# Minibinder mutations against a DUF72 domain-containing protein

The target is a DUF72 domain-containing protein from a candidate division NC10 bacterium.

Target sequence: MKPGGWFQYYARFFDTVEINNTFYRLPNPEVFVRWRKNAPTGFRYSLKASRFITHVKRLLEPERTTGEFLRRAAGMQQTLGPILFQMPPSGRANPARLQHFLEYLTRQKILPTLQAVFEFREPSWLSPDVLTVLEKFNAALCLADWPEVPVEGPITASFVYLRRHGPGSLYAGSYSRAALRREAARIQAWLAEGRSVYIYFNNDANANAVANALTLKELLA

Starting minibinder: SDDDDEDAIFFFFLLLINFLADVESQGEPLSREDLKAFIRELKEYLPEVNVFRDNRELYRAQLRRYYKDFMGEDIDEDLADLVEEVFYEVD

This is the structural model for those sequences.
Amino acid sequence: MKPGGWFQYYARFFDTVEINNTFYRLPNPEVFVRWRKNAPTGFRYSLKASRFITHVKRLLEPERTTGEFLRRAAGMQQTLGPILFQMPPSGRANPARLQHFLEYLTRQKILPTLQAVFEFREPSWLSPDVLTVLEKFNAALCLADWPEVPVEGPITASFVYLRRHGPGSLYAGSYSRAALRREAARIQAWLAEGRSVYIYFNNDANANAVANALTLKELLA
Amino acid sequence: SDDDDEDAIFFFFLLLINFLADVESQGEPLSREDLKAFIRELKEYLPEVNVFRDNRELYRAQLRRYYKDFMGEDIDEDLADLVEEVFYEVD
Repeated sequence: MKPGGWFQYYARFFDTVEINNTFYRLPNPEVFVRWRKNAPTGFRYSLKASRFITHVKRLLEPERTTGEFLRRAAGMQQTLGPILFQMPPSGRANPARLQHFLEYLTRQKILPTLQAVFEFREPSWLSPDVLTVLEKFNAALCLADWPEVPVEGPITASFVYLRRHGPGSLYAGSYSRAALRREAARIQAWLAEGRSVYIYFNNDANANAVANALTLKELLA
Repeated sequence: SDDDDEDAIFFFFLLLINFLADVESQGEPLSREDLKAFIRELKEYLPEVNVFRDNRELYRAQLRRYYKDFMGEDIDEDLADLVEEVFYEVD
């Protein structure tokens, strides 16, 4: 399990990044190994799972659709952080399919500590049945401020995963210091409960994502 | 401190290349203004990249090296030209 590292301690550098281009294409295996070898001690990469897995196959046929992704990601070893399964805004919830997919993931011995995260953009996925499945497998419900389906709870896993897509405007805008102070307080409470916390900013217009992430680090110091 | 310099250069290129890859993957044209803002913020966060201030050739070599390491392919030279131009435009 990732220690609560950069959120518990003031560190000069970020200790995690979310890699999103793996959604669009799966790099050759040697790329994952190079990510590992280039990373400083303690650094973790979160990976966005392939669009093929989440959007084309919608978690069906995991042996065929997901095995190669996991095999290549395993080359990252200790630098592999959570894998984000961001589900499409279309298609209704299917708790049984989600459970079957999570059962598949737990059988993958090459990644015995896999941290799975699900971001839902269709409201029917936020049902008690889905939440129960997530809790059963220690899979995280992604807390995201996606405009149509904002999610701020509940916590379903021993770790917390947050995505910040922009205040009021998708991929844009800057989070106020007051908003980031509220984030910091929530993060500190979760860390005090013994949970690891991952938070990523996607509001890249005008460099707001980097600036907001740095302000949050300062507030958590 | 020498470890901080090496880590800072790693983070600069990791964050830059991740930004470039995200833009390409979304199919949107890379905005020069967004790239300028991004590099300006990175330089403030990682002032150790001032080691490149008077050495364009070293910057270009490191950009090519890190891009190949992170993406598994050589950077397009027109893209490398743009990224380099912007890096040296921004104080």

All structures and binding effects here are computed predictions, and none was measured in an experiment.

## Step 1: E48W/M71V

Binder Glu48 forms a salt bridge with target Arg12, and binder Met71 grazes target Asn21, Arg25 and Val31. The double mutant is a much poorer predicted binder than the starting design, which remains the running best. It cannot be placed reliably on the target. Losing the charge pair may contribute, but the two mutations cannot be separated.

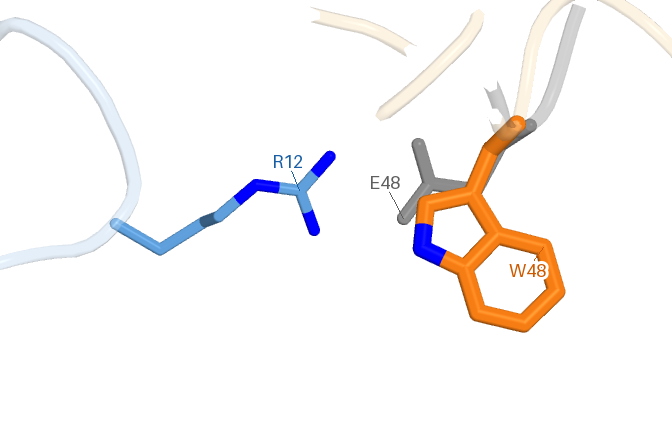
E48W near target Arg12, with the variant overlaid on the earlier pose (old side chain gray, new one orange, target residues blue). In every panel, a dashed line is a polar contact in that particular model; only those that persist from model to model count as bonds in the text.

## Step 2: Y45F/E48Y

Binder Tyr45 hydrogen-bonds to the backbone of target Arg12 and Phe14 and lies against Phe13, Phe14 and Leu214. Binder Glu48 pairs with Arg12. Replacing both is expected to reduce affinity sharply and is rejected. The binder moves: Phe45 keeps only target Leu214, and Tyr48 meets target Trp6. The missing hydroxyl and carboxylate probably helped hold it in register.

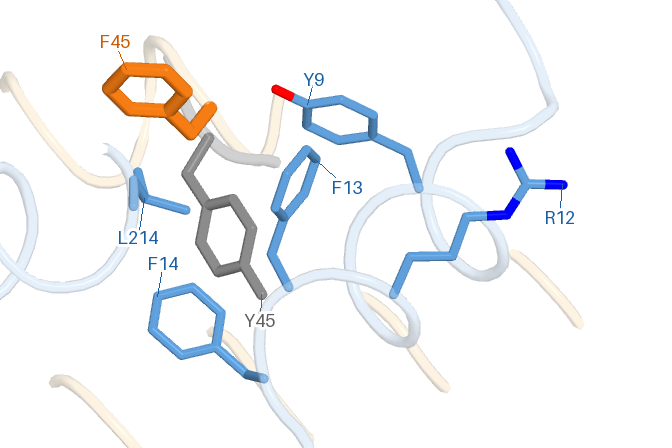
Y45F with target Arg12, Phe13, Phe14 and Leu214.

## Step 3: D4Q/D7E/A21V

Binder Asp4 and Asp7 rest on target Phe13, Asp7 also on Pro40, and binder Ala21 on target Asn21. This variant is predicted to bind more weakly and is dropped. Glu7 and Val21 keep the same partners, but Gln4 only brushes the target. Binder Tyr45 also loses its Phe13 contact and its hydrogen bond to Phe14, a possible indirect cause.

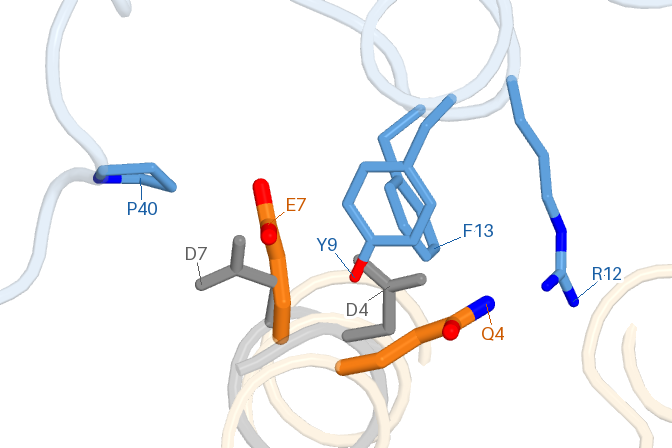
D4Q and D7E with target Arg12, Phe13 and Pro40.

## Step 4: F11Y/D69I

Binder Phe11 sits among target Phe13, Phe14, Pro40 and Phe43. Binder Asp69 makes a salt bridge to target Arg34 and a hydrogen bond to Asn38. The pair is predicted to be strongly deleterious, so the starting design stays. Tyr11 retains only Phe43. Ile69 still touches Arg34 and Asn38 but cannot replace the polar bonds, which may explain part of the loss.

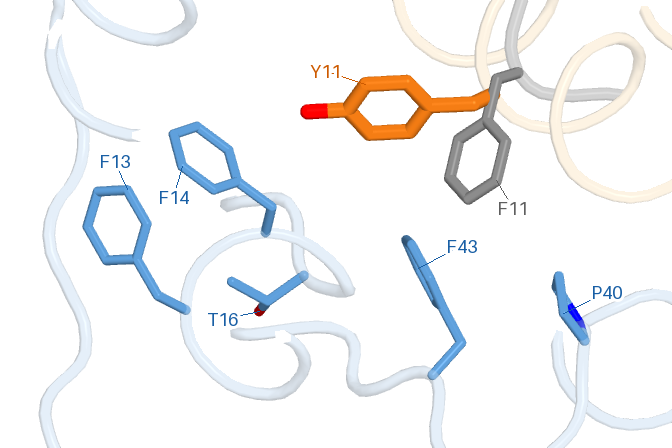
F11Y with target Phe13, Phe14, Pro40 and Phe43.

## Step 5: F11R/F19W

Binder Phe11 occupies the same aromatic patch, while binder Phe19 lies against target Asp204. The result is a better predicted binder and becomes the running best. Arg11 trades the hydrophobic contacts for a salt bridge with target Asp15, and Trp19 stays on Asp204. Binder Phe10 now reaches target Phe43, and binder Arg65 hydrogen-bonds to target Asn38. These gains may outweigh the lost packing, though neither mutation can be credited alone.

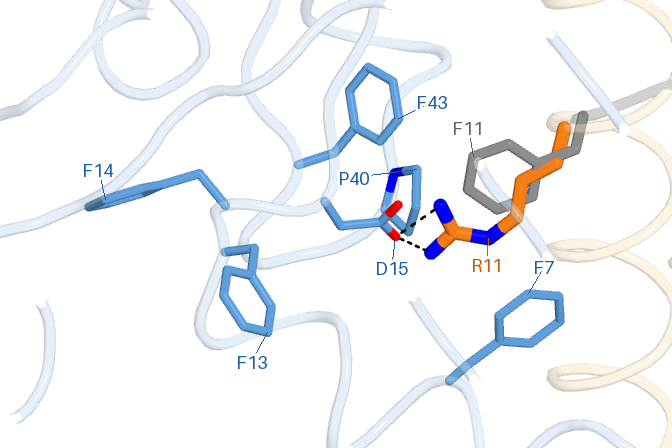
F11R with target Phe13, Phe14, Asp15 and Phe43.

## Step 6: E48W/M71G

In the running best, binder Glu48 has no persistent partner, and binder Met71 skims target Asn21 and Arg25. These mutations are expected to reduce affinity and are not kept. Trp48 finds no partner either, and Gly71 only grazes target Val31. The contacts do not explain the decline.

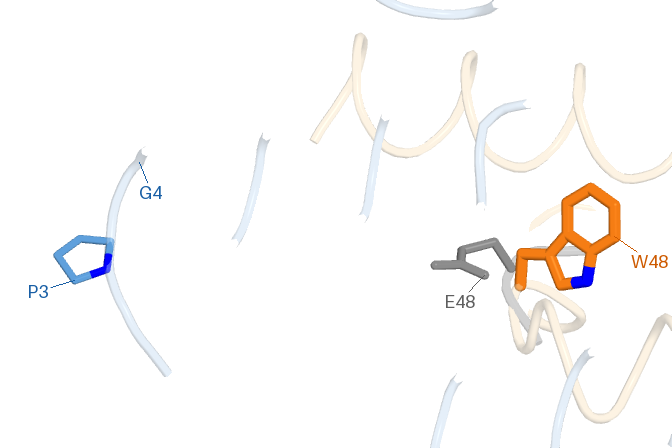
E48W with target Pro3 and Gly4.

## Step 7: L14R/F70A

Binder Leu14 nestles against target Val17, Phe43 and Tyr45. Binder Phe70 leans on target Trp35 and hydrogen-bonds to it through the backbone. A far poorer predicted binder results, and it is discarded. No dependable binding mode emerges. Putting a charge into a hydrophobic site and removing an aromatic ring are both plausible causes.

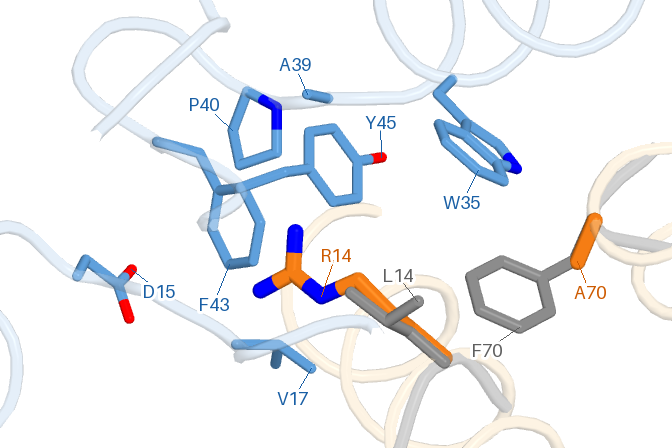
L14R and F70A, overlaid on the earlier pose, with target Val17, Trp35, Phe43 and Tyr45.

## Step 8: R11E/Y45T/L46I

Binder Arg11 pairs with target Asp15, binder Tyr45 touches target Leu214, and binder Leu46 makes no lasting contact. The triple mutant is predicted to bind far more weakly and is set aside. Its placement is uncertain, but Glu11 could repel Asp15, and threonine lacks the reach of tyrosine.

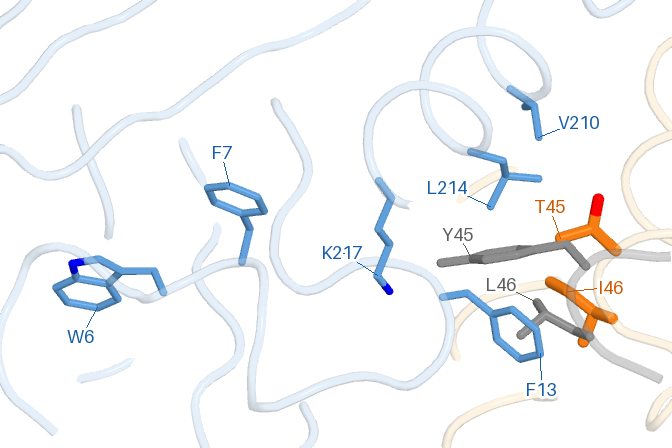
Y45T and L46I with target Phe13, Val210 and Leu214.

## Step 9: D7E/L42G

Binder Asp7 contacts target Pro40, and binder Leu42 lightly touches target Val210. Together the mutations are predicted to be about neutral, leaving the running best unchanged. Glu7 keeps Pro40, while Gly42 loses a marginal contact that apparently matters little.

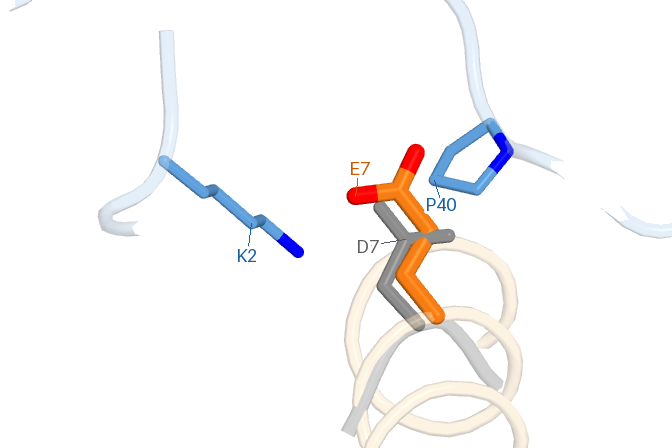
D7E with target Lys2 and Pro40.

## Step 10: D7K/D22Q/E73L

Binder Asp7 lies on target Pro40, binder Asp22 sits near the like-charged target Asp204, and binder Glu73 forms a salt bridge with target Arg25. Changing all three is expected to reduce affinity greatly, and the variant is rejected. Gln22 hydrogen-bonds to target Asn20, Asn202 and Asp204, but Lys7 and Leu73 make only glancing contacts. The binder also repositions, taking its Phe10 off target Ala39, Pro40 and Phe43. The lost packing and salt bridge probably outweigh the new bonds.

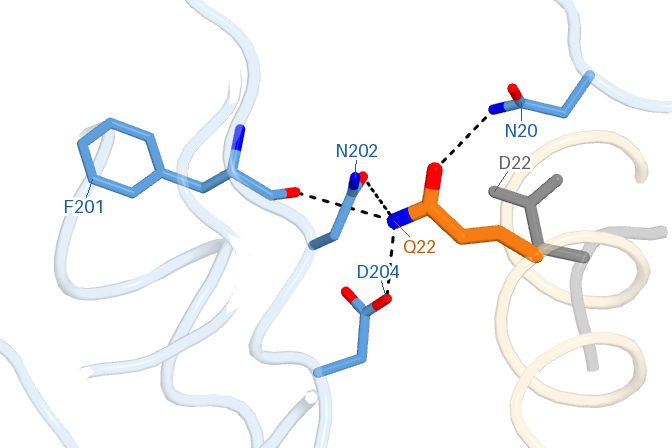
D22Q with target Asn20, Asn202 and Asp204.

## Step 11: D7V/L14V/D34Q

Binder Asp7 touches target Pro40, and binder Leu14 contacts target Val17, Phe43 and Tyr45. Binder Asp34 hydrogen-bonds to the backbone of target Asn206. This combination is predicted to bind more tightly and becomes the running best. Val7 stays on Pro40, while Val14 merely brushes Val17 and Gln34 grazes target Ala205. Valine may suit the nonpolar proline ring, but the sparser contacts do not account for the gain.

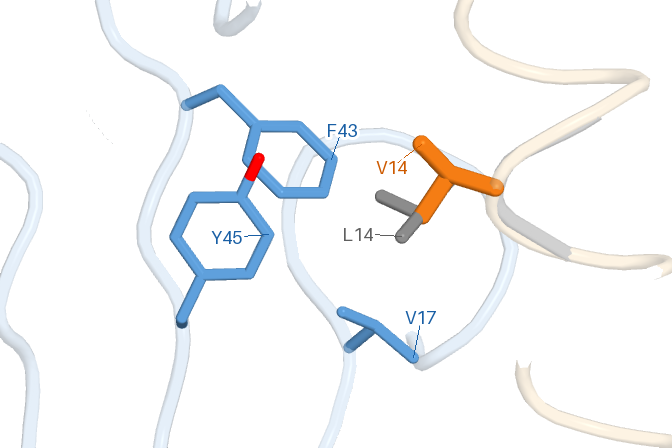
L14V with target Val17, Phe43 and Tyr45.

## Step 12: A37F/G72E

Binder Ala37 skims target Asn206 and Ala207, and binder Gly72 skims target Val31. Enlarging both is predicted to be highly deleterious, so neither is kept. Phe37 reaches target Ala207 and Ala211, and Glu72 hydrogen-bonds to target Asn28, but binder Arg65 loses its bond to target Asn38. The added bulk or the loss of glycine's flexibility in the loop may strain the fit, although the contacts do not settle this.

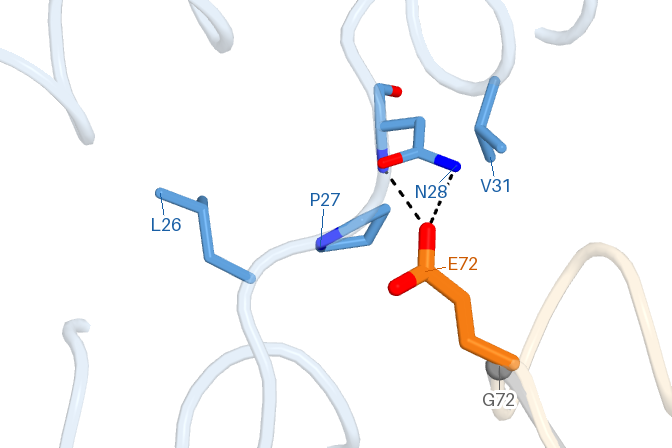
G72E with target Asn28 and Val31, with the earlier binder overlaid on the new pose.

## Step 13: Q34F/D69N

Binder Gln34 lightly contacts target Ala205, while binder Asp69 touches target Arg34 and hydrogen-bonds to Asn38. The variant is a poorer predicted binder and is dropped. Phe34 settles against Ala205 and Asn206, but Asn69 keeps only Arg34. Binder Arg65 loses Asn38 too, and binder Phe70 loses its packing against target Trp35. As in step 4, removing the carboxylate may weaken this region.

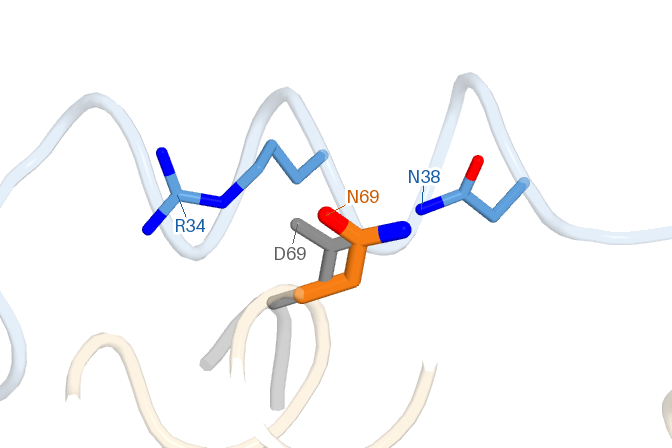
D69N with target Arg34 and Asn38.

## Step 14: R11K/A37V

Binder Arg11 pairs with target Asp15, and binder Ala37 sits at the edge of target Asn206 and Ala207. Predicted affinity is essentially unchanged, and the running best stands. Lys11 preserves the salt bridge and Val37 rests on Ala207, suggesting that either positive side chain serves and that a little extra bulk is tolerated at 37.

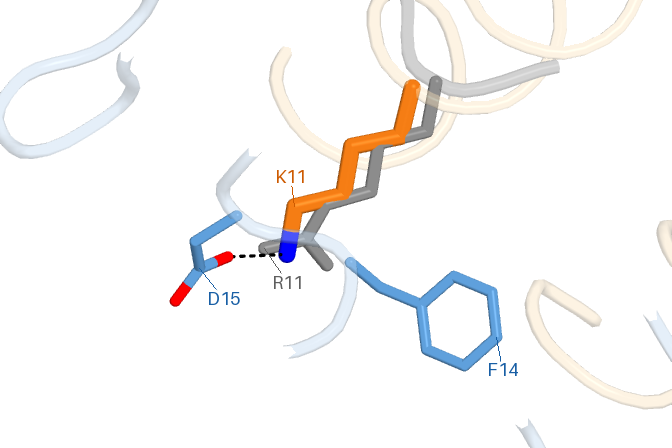
R11K with target Phe14 and Asp15.

## Step 15: R11M/E41A

Binder Arg11 bridges to target Asp15, and binder Glu41 lies against target Val210. These mutations are expected to enhance affinity and are carried forward. Met11 gives up the salt bridge to contact target Phe14 and Phe43, while Ala41 just brushes target Ala207. Binder Val7 and Ala8 gain target Phe13, and binder Leu15 gains target Phe14. Flexible methionine may let the first helix settle onto the aromatic patch, though removing a charge beside Val210 could also help.

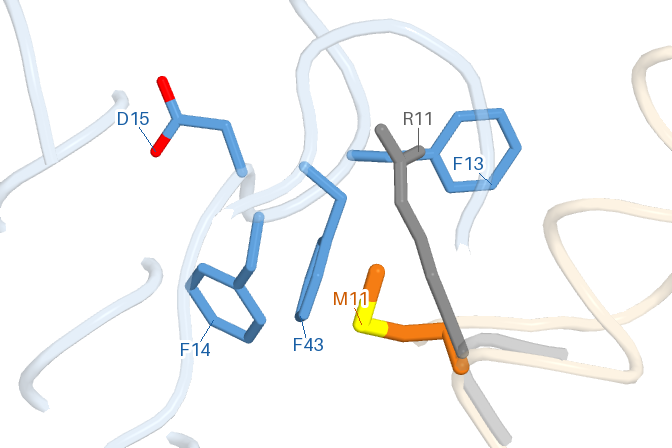
R11M with target Phe14, Asp15 and Phe43.

## The resulting design

The overall best comes from step 15 and carries D7V/F11M/L14V/F19W/D34Q/E41A. It is a far better predicted binder than the start, with a confidently modelled interface.

Final sequence: SDDDDEVAIFMFFVLLINWLADVESQGEPLSREQLKAFIRALKEYLPEVNVFRDNRELYRAQLRRYYKDFMGEDIDEDLADLVEEVFYEVD

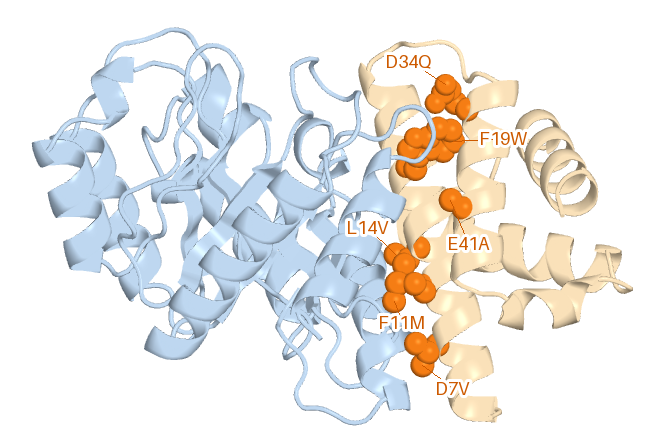
The final complex, with the target pale blue, the binder pale orange and side chains that differ from the start as orange spheres.

## What the predictions favor

Because every step combines mutations, these preferences are inferences.

The predictions favor nonpolar side chains on the binder's first helix, with Val7, Ala8, Phe10, Met11 and Leu15 covering target Phe13, Phe14, Pro40 and Phe43. Position 11 appears in the best design as methionine, but also accepts arginine or lysine paired with target Asp15. Valine suffices at 14, and tryptophan fits at 19.

In the second helix, binder Tyr45 supplies both a ring and a hydroxyl for the target's Arg12 to Phe14 stretch. Gln34, which hydrogen-bonds to target Asn206 in the final model, and small residues at 37 and 41 suit the surface nearby. Binder Arg65, Asp69 and Phe70 hold target Arg34, Trp35 and Asn38, while binder Glu48 and Glu73 pair with target Arg12 and Arg25.

The predictions disfavor variants that replace binder Tyr45, Glu48, Asp69, Phe70 or Glu73. They also disfavor combinations with lysine at 7, glutamate or tyrosine at 11, arginine at 14, or phenylalanine at 34 or 37.